The target is the hydrogenase maturation nickel metallochaperone HypA, from the Patescibacteria group: MHDLHLADKIIKQILEFGRQNNLQKIKSAYIKIGDIFEHGETISPENLQFNLIILSKATLAEGAKYEVEKMDNLGEYEIVEIEG

The starting binder is a nanobody: QVQLVESGGGSVQAGGSLRLSCAASGQTSSINSVGWFRQAPGKEREGVAALMIPLGLRYYADSVKGRFTVSLDNAKNTVYLQMNSLKPEDTALYYCAAHTGDGLAGFNEELYDYWGQGTQVTVSA

In silico complex, binder last:
């Protein structure tokens, strides 16, 4: 299994928000990712999107649409928007 | 201690735009969420838009999605609510509120510790 650390952190934050706000389902999330390195490589938007979809199964976020966009920041990410 | 002052309200015809400002002063570095709430006459107060600052997370009520945008100007310690394509149903007293504790406040009013006095928005047909 490839490194899922960032995706795991993000999905936990999305699910916590959903629970705190009594959402029945997470429909979508929009994420911006800077230059974050795992195993000597930057995490691509496509890899993060794929891992978020996998980690969403059997949660409030199952079937959610993820949009991941690159931004020019070192070591940072933003969860720009959640729909639920 | 945090103080919040709303401004930018007013009267506009349907289809128009307004930008509300929520200027924060005091211990502003402790603010983790800013929420915009509104209350129309005879109705309960409802969440409109919220910004969870550490994550950059923006959250919108379904009734305003695509029309309203929340944003932050760190240099001015001010959160904005840009309201486009306004409808008579948007007529209300608009409040900003700040959360300084842990968690992602969203529209959960119990988490908001500081509230402004409100600014009136009136949208005529």
């Amino acid at each position: 299994m490839h490194d899922l650390h960032l995706a795991d952190k993000i999905i936990k934050q999305i699910l916590e928000f959903g629970r705190q706000n009594n959402l029945q389902k997470i429909k979508s999330a929009y994420i911006k990712i800077g230059d974050i390195f795992e195993h000597g490589e930057t995490i691509s938007p496509e890899n993060l999107q794929f891992n978020l979809i996998i980690l969403s199964k059997a949660t409030l976020a199952e079937g959610a649409k993820y949009e991941v966009e690159k931004m020019d920041n070192l070591g940072e990410y933003e969860i720009v928007e959640i729909e639920g | 201690q945090v103080q919040l002052v709303e401004s930018g309200g007013g009267s506009v015809q349907a289809g128009g735009s307004l930008r509300l400002s929520c200027a924060a002063s005091g211990q502003t570095s402790s603010i983790n969420s800013v929420g915009w709430f509104r209350q129309a006459p005879g109705k309960e107060r409802e969440g409109v838009a919220a910004l969870m600052i550490p994550l950059g997370l923006r959250y919108y009520a379904d009734s305003v999605k695509g029309r309203f945008t929340v944003s932050l100007d760190n240099a001015k310690n001010t959160v904005y609510l840009q309201m486009n394509s306004l409808k008579p149903e948007d007529t209300a007293l608009y409040y900003c509120a700040a959360h300084t504790g842990d968690g992602l406040a969203g529209f959960n009013e119990e988490l908001y510790d500081y509230w402004g006095q409100g600014t009136q928005v009136t949208v005529s047909a």

Both chains are numbered sequentially, without an antibody numbering scheme. The site on HypA combines a helical face, carrying Q13, F17, Q20 and N21, with a strand running from Y77 to E83. The nanobody's CDR2 lies along that strand, where L55 and L57 form backbone hydrogen bonds with target I79, and R58 with V80. Binder M52, L57, Y59 and L104 gather around target F17. CDR3 hydrogen-bonds to Q20 and N21, while framework K65 makes salt bridges with E81 and E83.

All structures and binding effects here are computed, and may be mistaken.

## Design 1

R58N/G106N ranks far lower than the starting nanobody and has no reliable pose. Binder R58 holds target V80 through its backbone, while G106 only grazes F17 and N21. Asparagine might weaken the strand pairing or crowd the helix, but the two effects cannot be separated.

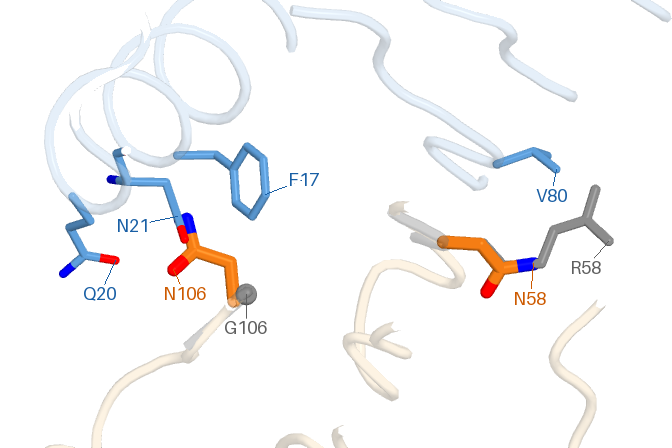
R58N/G106N laid onto the earlier pose near target F17, N21 and V80, with old side chains gray, new ones orange and target residues blue. In every panel, a dashed line is a polar contact in that particular model; some don't hold up in repeat predictions, and the text doesn't count them.

## Design 2

With L57I/L104T, predicted affinity decreases sharply and the binder cannot be placed with confidence. Both leucines pack against target F17, and L57 also touches I79, E81 and I82. The replacements branch close to the backbone, which may suit this surface poorly.

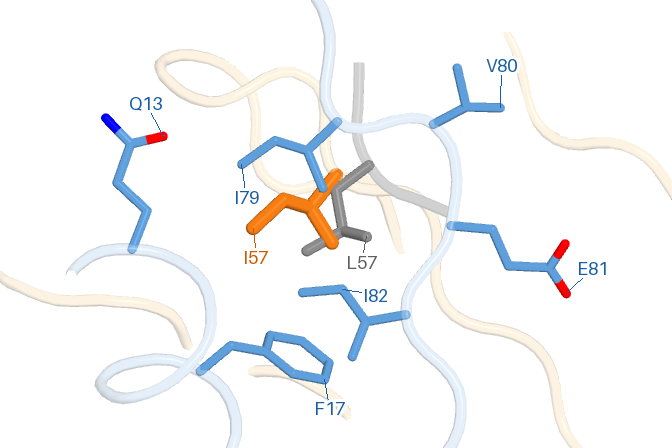
L57I with target F17 and I79 to I82.

## Design 3

R58N/Y59W ranks much worse, leaving the pose uncertain. Binder Y59 rests on target F17 and I82, where tryptophan may be too bulky. R58N is shared with design 1, however, and could account for both results.

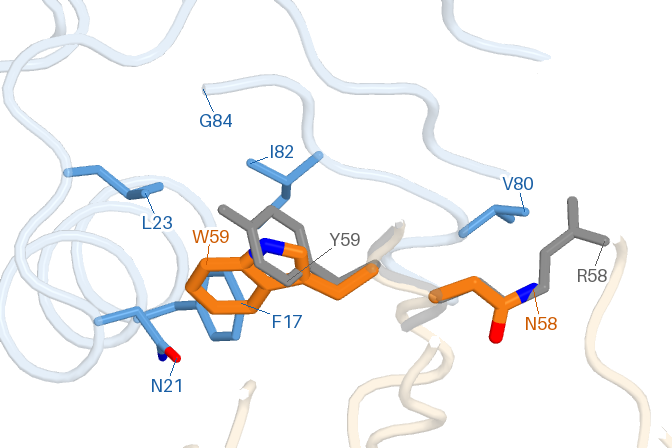
R58N/Y59W laid onto the earlier pose near target F17, V80 and I82.

## Design 4

Y59M/G106N also ranks far lower, with no dependable binding geometry. Methionine removes the flat ring lying against target F17 and I82, though the recurring G106N is an equally plausible cause.

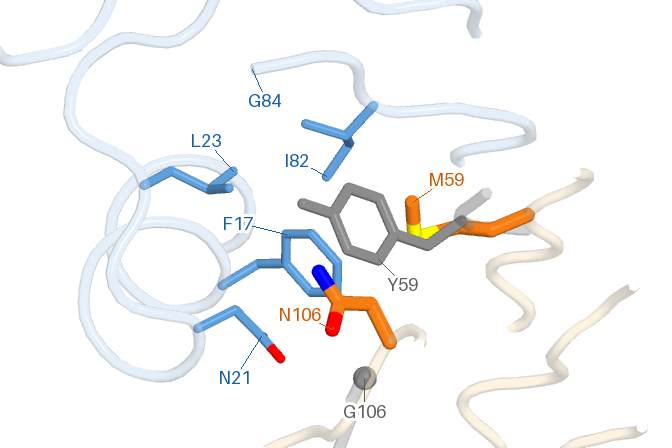
Y59M/G106N near target F17, N21 and I82.

## Design 5

For G103R/F107R, predicted affinity decreases. Binder R103 packs against target Q20, which glycine hardly reached. R107 keeps the backbone bond to N21, bonds to the main chain of N21 and N22, and touches L23. Meanwhile, binder L55 loses its backbone bond to I79, so the CDR3 gains may come at the expense of strand pairing.

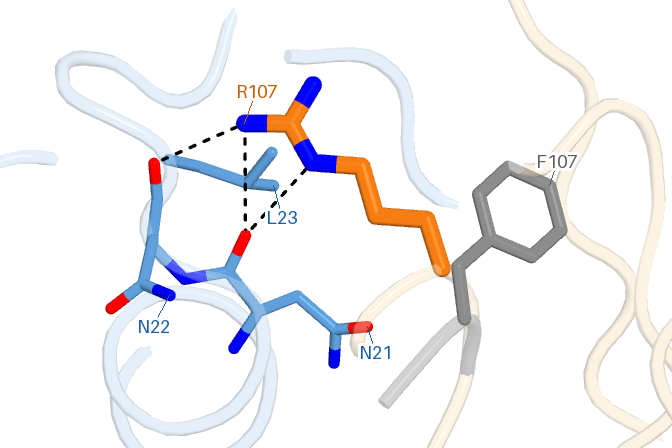
F107R beside target N21, N22 and L23.

## Design 6

L55F/R58P ranks far worse, and no convincing pose emerges. Both positions pair with the target strand, and L55 also packs on Q13. Proline lacks an amide hydrogen and restricts the backbone, so it could disrupt pairing at V80, although phenylalanine may contribute too.

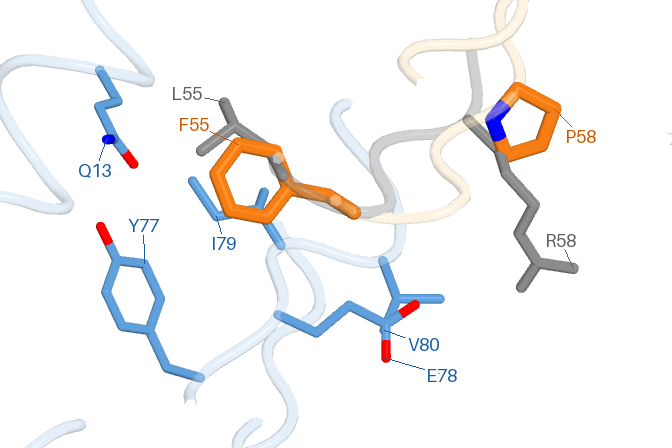
L55F/R58P near target Q13, I79 and V80.

## Design 7

R58H/L104M ranks higher and becomes the working design. Binder H58 retains the backbone pairing with target V80 and adds a hydrogen bond to its main chain. M104 stays on F17 and extends to E16, keeping the backbone bond to Q20 but losing the one to N21. Either a better-secured strand or methionine's flexible fit along the helix could explain the gain.

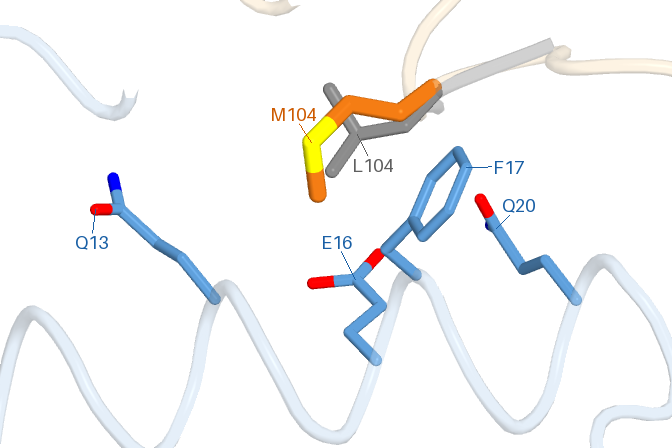
L104M against target Q13, E16, F17 and Q20.

## Design 8

Adding L55Y/L57P makes predicted affinity decrease steeply, without a trustworthy pose. Both leucines make backbone bonds to target I79. Proline at 57 probably compromises that pairing along with the packing on F17, while tyrosine's effect remains unresolved.

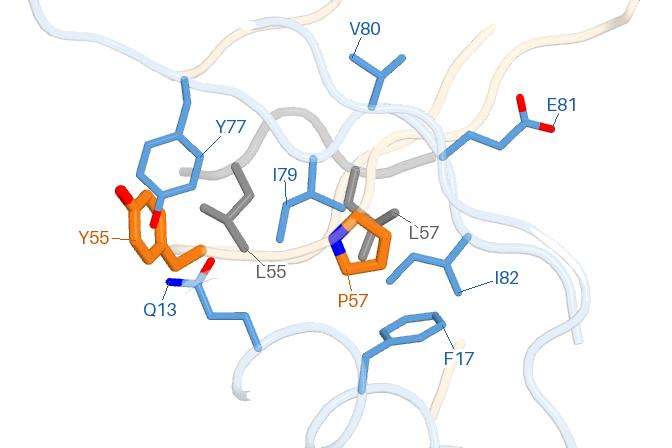
L55Y/L57P near target Q13, F17 and I79.

## Design 9

L55R/L57F ranks lower than the working design. Binder R55 finds no stable contact, and F57 still packs on target F17, E81 and I82, but neither bonds to I79. Binder M52 also loses touch with F17. The larger ring may keep CDR2 from seating against the strand.

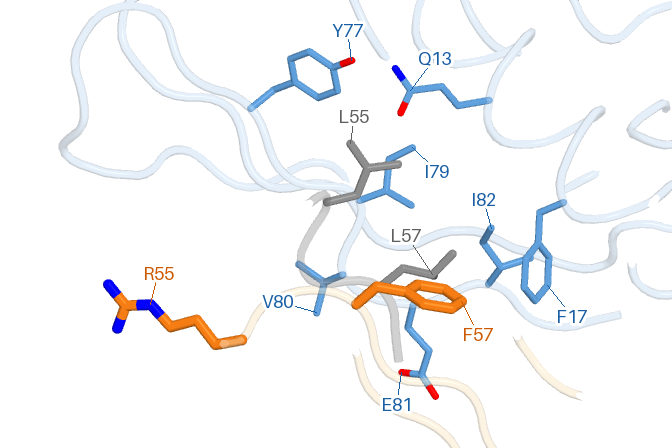
L55R/L57F with target Q13, F17, I79 and I82.

## Design 10

The pair L57S/Y59I ranks much lower and cannot be reliably positioned. Both original side chains cover target F17. A small polar serine and the loss of the tyrosine ring probably leave that hydrophobic patch poorly covered.

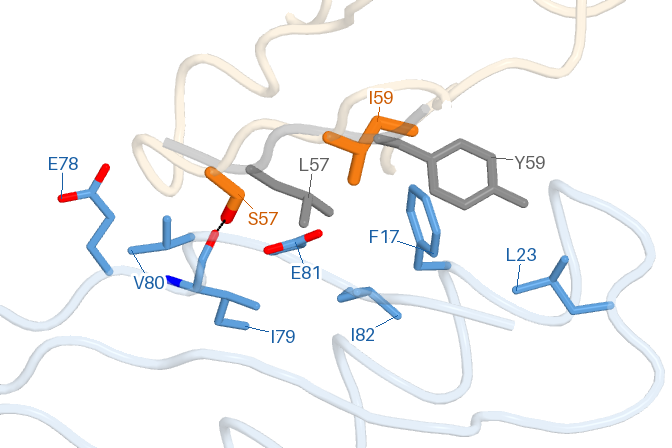
L57S/Y59I near target F17, I79 and I82.

## Design 11

Predicted affinity decreases greatly with L55F/L57A, and the pose is again uncertain. Alanine can make backbone bonds but is probably too short to span target F17 and the strand as L57 does. L55F, also present in design 6, may share responsibility.

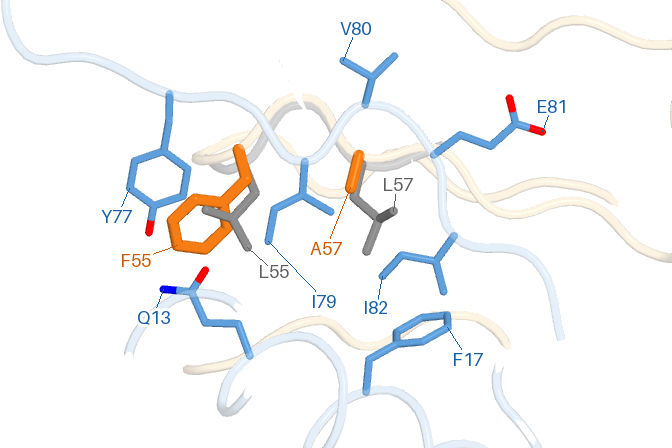
L55F/L57A near target Q13, F17, I79 and I82.

## Design 12

L55N/H58W ranks far worse, with no credible placement. Asparagine gives up leucine's nonpolar surface at target Q13, and tryptophan may not reproduce histidine's extra bond to V80. Either could unsettle the strand pairing.

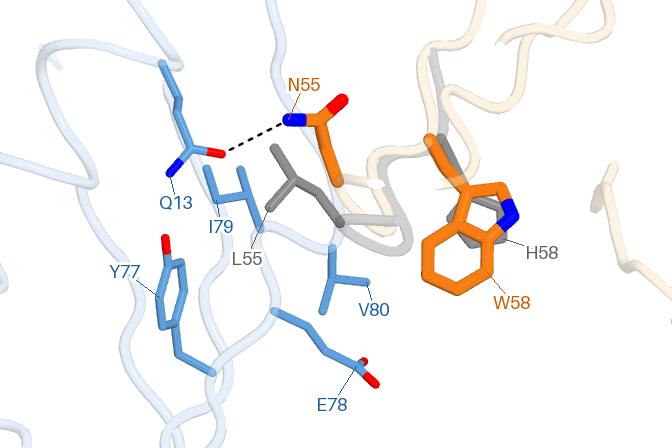
L55N/H58W beside target Q13, I79 and V80.

## Design 13

In CDR3, F107V/N108S ranks far lower and leaves the binding mode unresolved. Binder F107 bonds to target N21 through its backbone, and N108 to the main chain of Q20. Serine may fall short of that partner, or valine may alter the loop's shape.

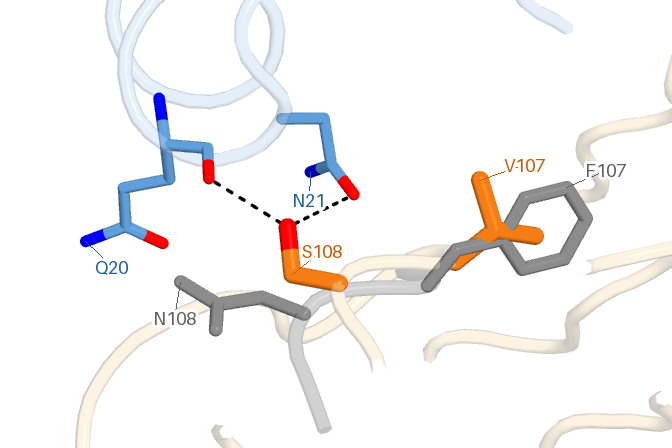
F107V/N108S near target Q20 and N21.

## Design 14

With G56Q/G103T, predicted affinity increases, and both mutations join the working design. The glycines made only glancing contact, whereas Q56 packs on target E78 and T103 on Q20. Binder L55 gains packing on I79, though M104 loses its backbone bond to Q20. Filling these gaps plausibly helps, but R103 also reached Q20 in a lower-ranked design, so that contact alone guarantees nothing.

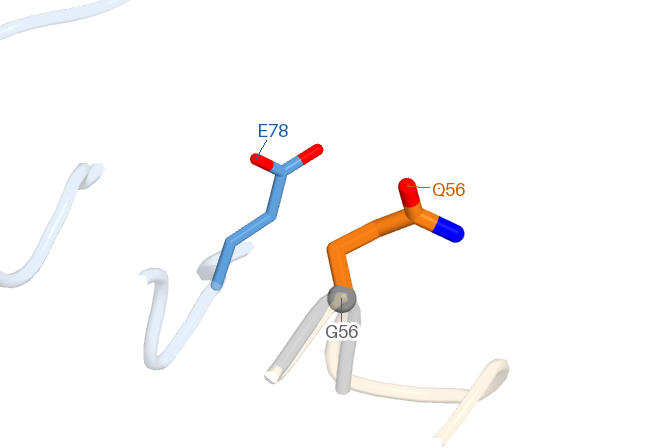
G56Q beside target E78.

## Design 15

M52L/L55W ranks worse. Binder L52 packs on target F17 as methionine did. W55 keeps the packing and backbone bond at I79 but loses leucine's contacts with Q13 and Y77, suggesting that the rigid ring fits this spot less well.

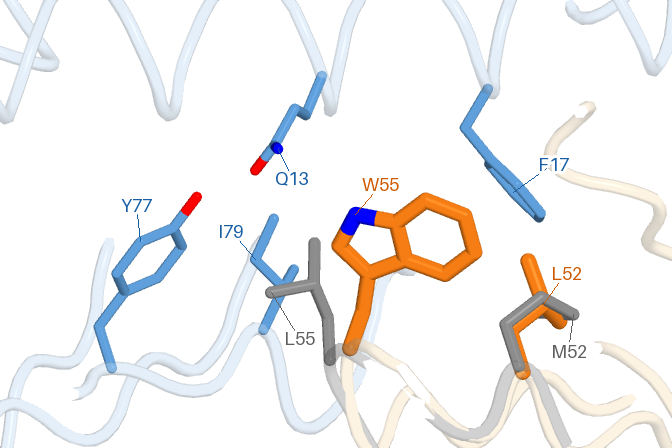
M52L/L55W with target Q13, F17, Y77 and I79.

## Design 16

M52Y/L55R ranks better and is carried forward. Binder R55 leaves target Q13 but keeps the packing on Y77 and I79 and the backbone bond to I79. It adds a salt bridge to E76 and a hydrogen bond to the Y77 main chain. Y52 loses methionine's F17 contact and has no stable partner. Elsewhere, binder A105 gains a backbone bond to N21, and H58 loses its extra bond to V80.

Arginine's long stem and charged tip suit this partly nonpolar, partly acidic spot, although Y52 could help indirectly. R55 made no lasting contact in design 9, so its value seems to depend on its neighbours, perhaps especially L57.

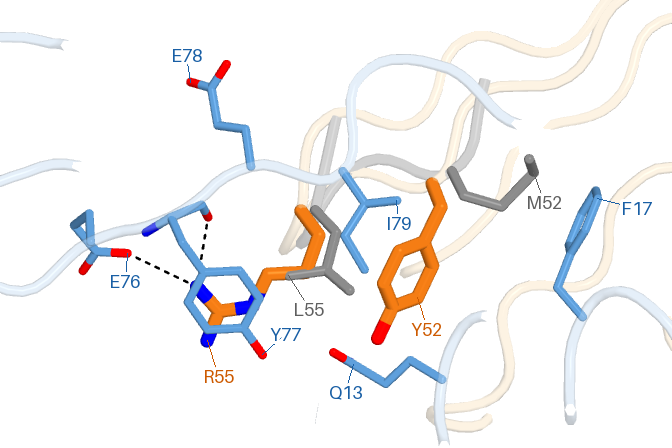
M52Y/L55R with target F17, E76, Y77 and I79.

## The resulting nanobody

Design 16 is the best overall, carrying M52Y/L55R/G56Q/R58H/G103T/L104M. It ranks far higher than the start, with moderate confidence in its predicted interface.

Its sequence is: QVQLVESGGGSVQAGGSLRLSCAASGQTSSINSVGWFRQAPGKEREGVAALYIPRQLHYYADSVKGRFTVSLDNAKNTVYLQMNSLKPEDTALYYCAAHTGDTMAGFNEELYDYWGQGTQVTVSA

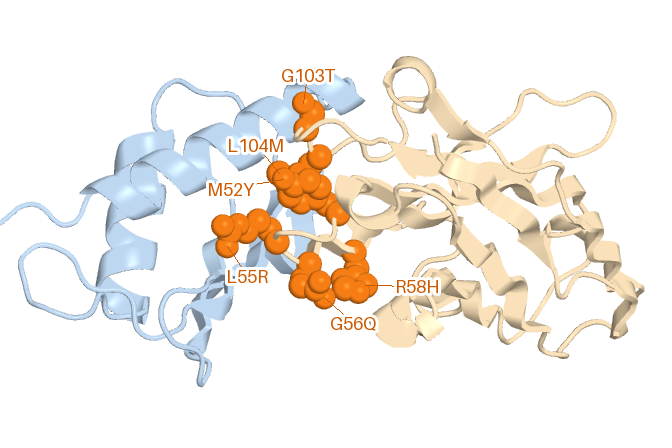
The final complex, with HypA pale blue, the nanobody pale orange and mutated side chains as orange spheres.

## What HypA wants from a binder

The predictions favor a CDR2 whose backbone pairs with target I79 and V80 through binder positions 55, 57 and 58. Around that pairing, they favor arginine at 55 reaching E76, glutamine at 56 against E78, histidine at 58, and framework K65 opposite E83.

On the helix, they favor hydrophobic cover for target F17 from binder L57, Y59 and M104. Binder T103, N108 and L111 meet Q20, while the backbones of A105 and F107 bond to N21.

Every design replacing L57, Y59, G106 or F107 ranks lower, as does every one with proline in the paired strand, an aromatic residue at 55, or asparagine or tryptophan at 58. These are the changes to avoid, bearing in mind that all were tried in pairs and their individual costs remain uncertain.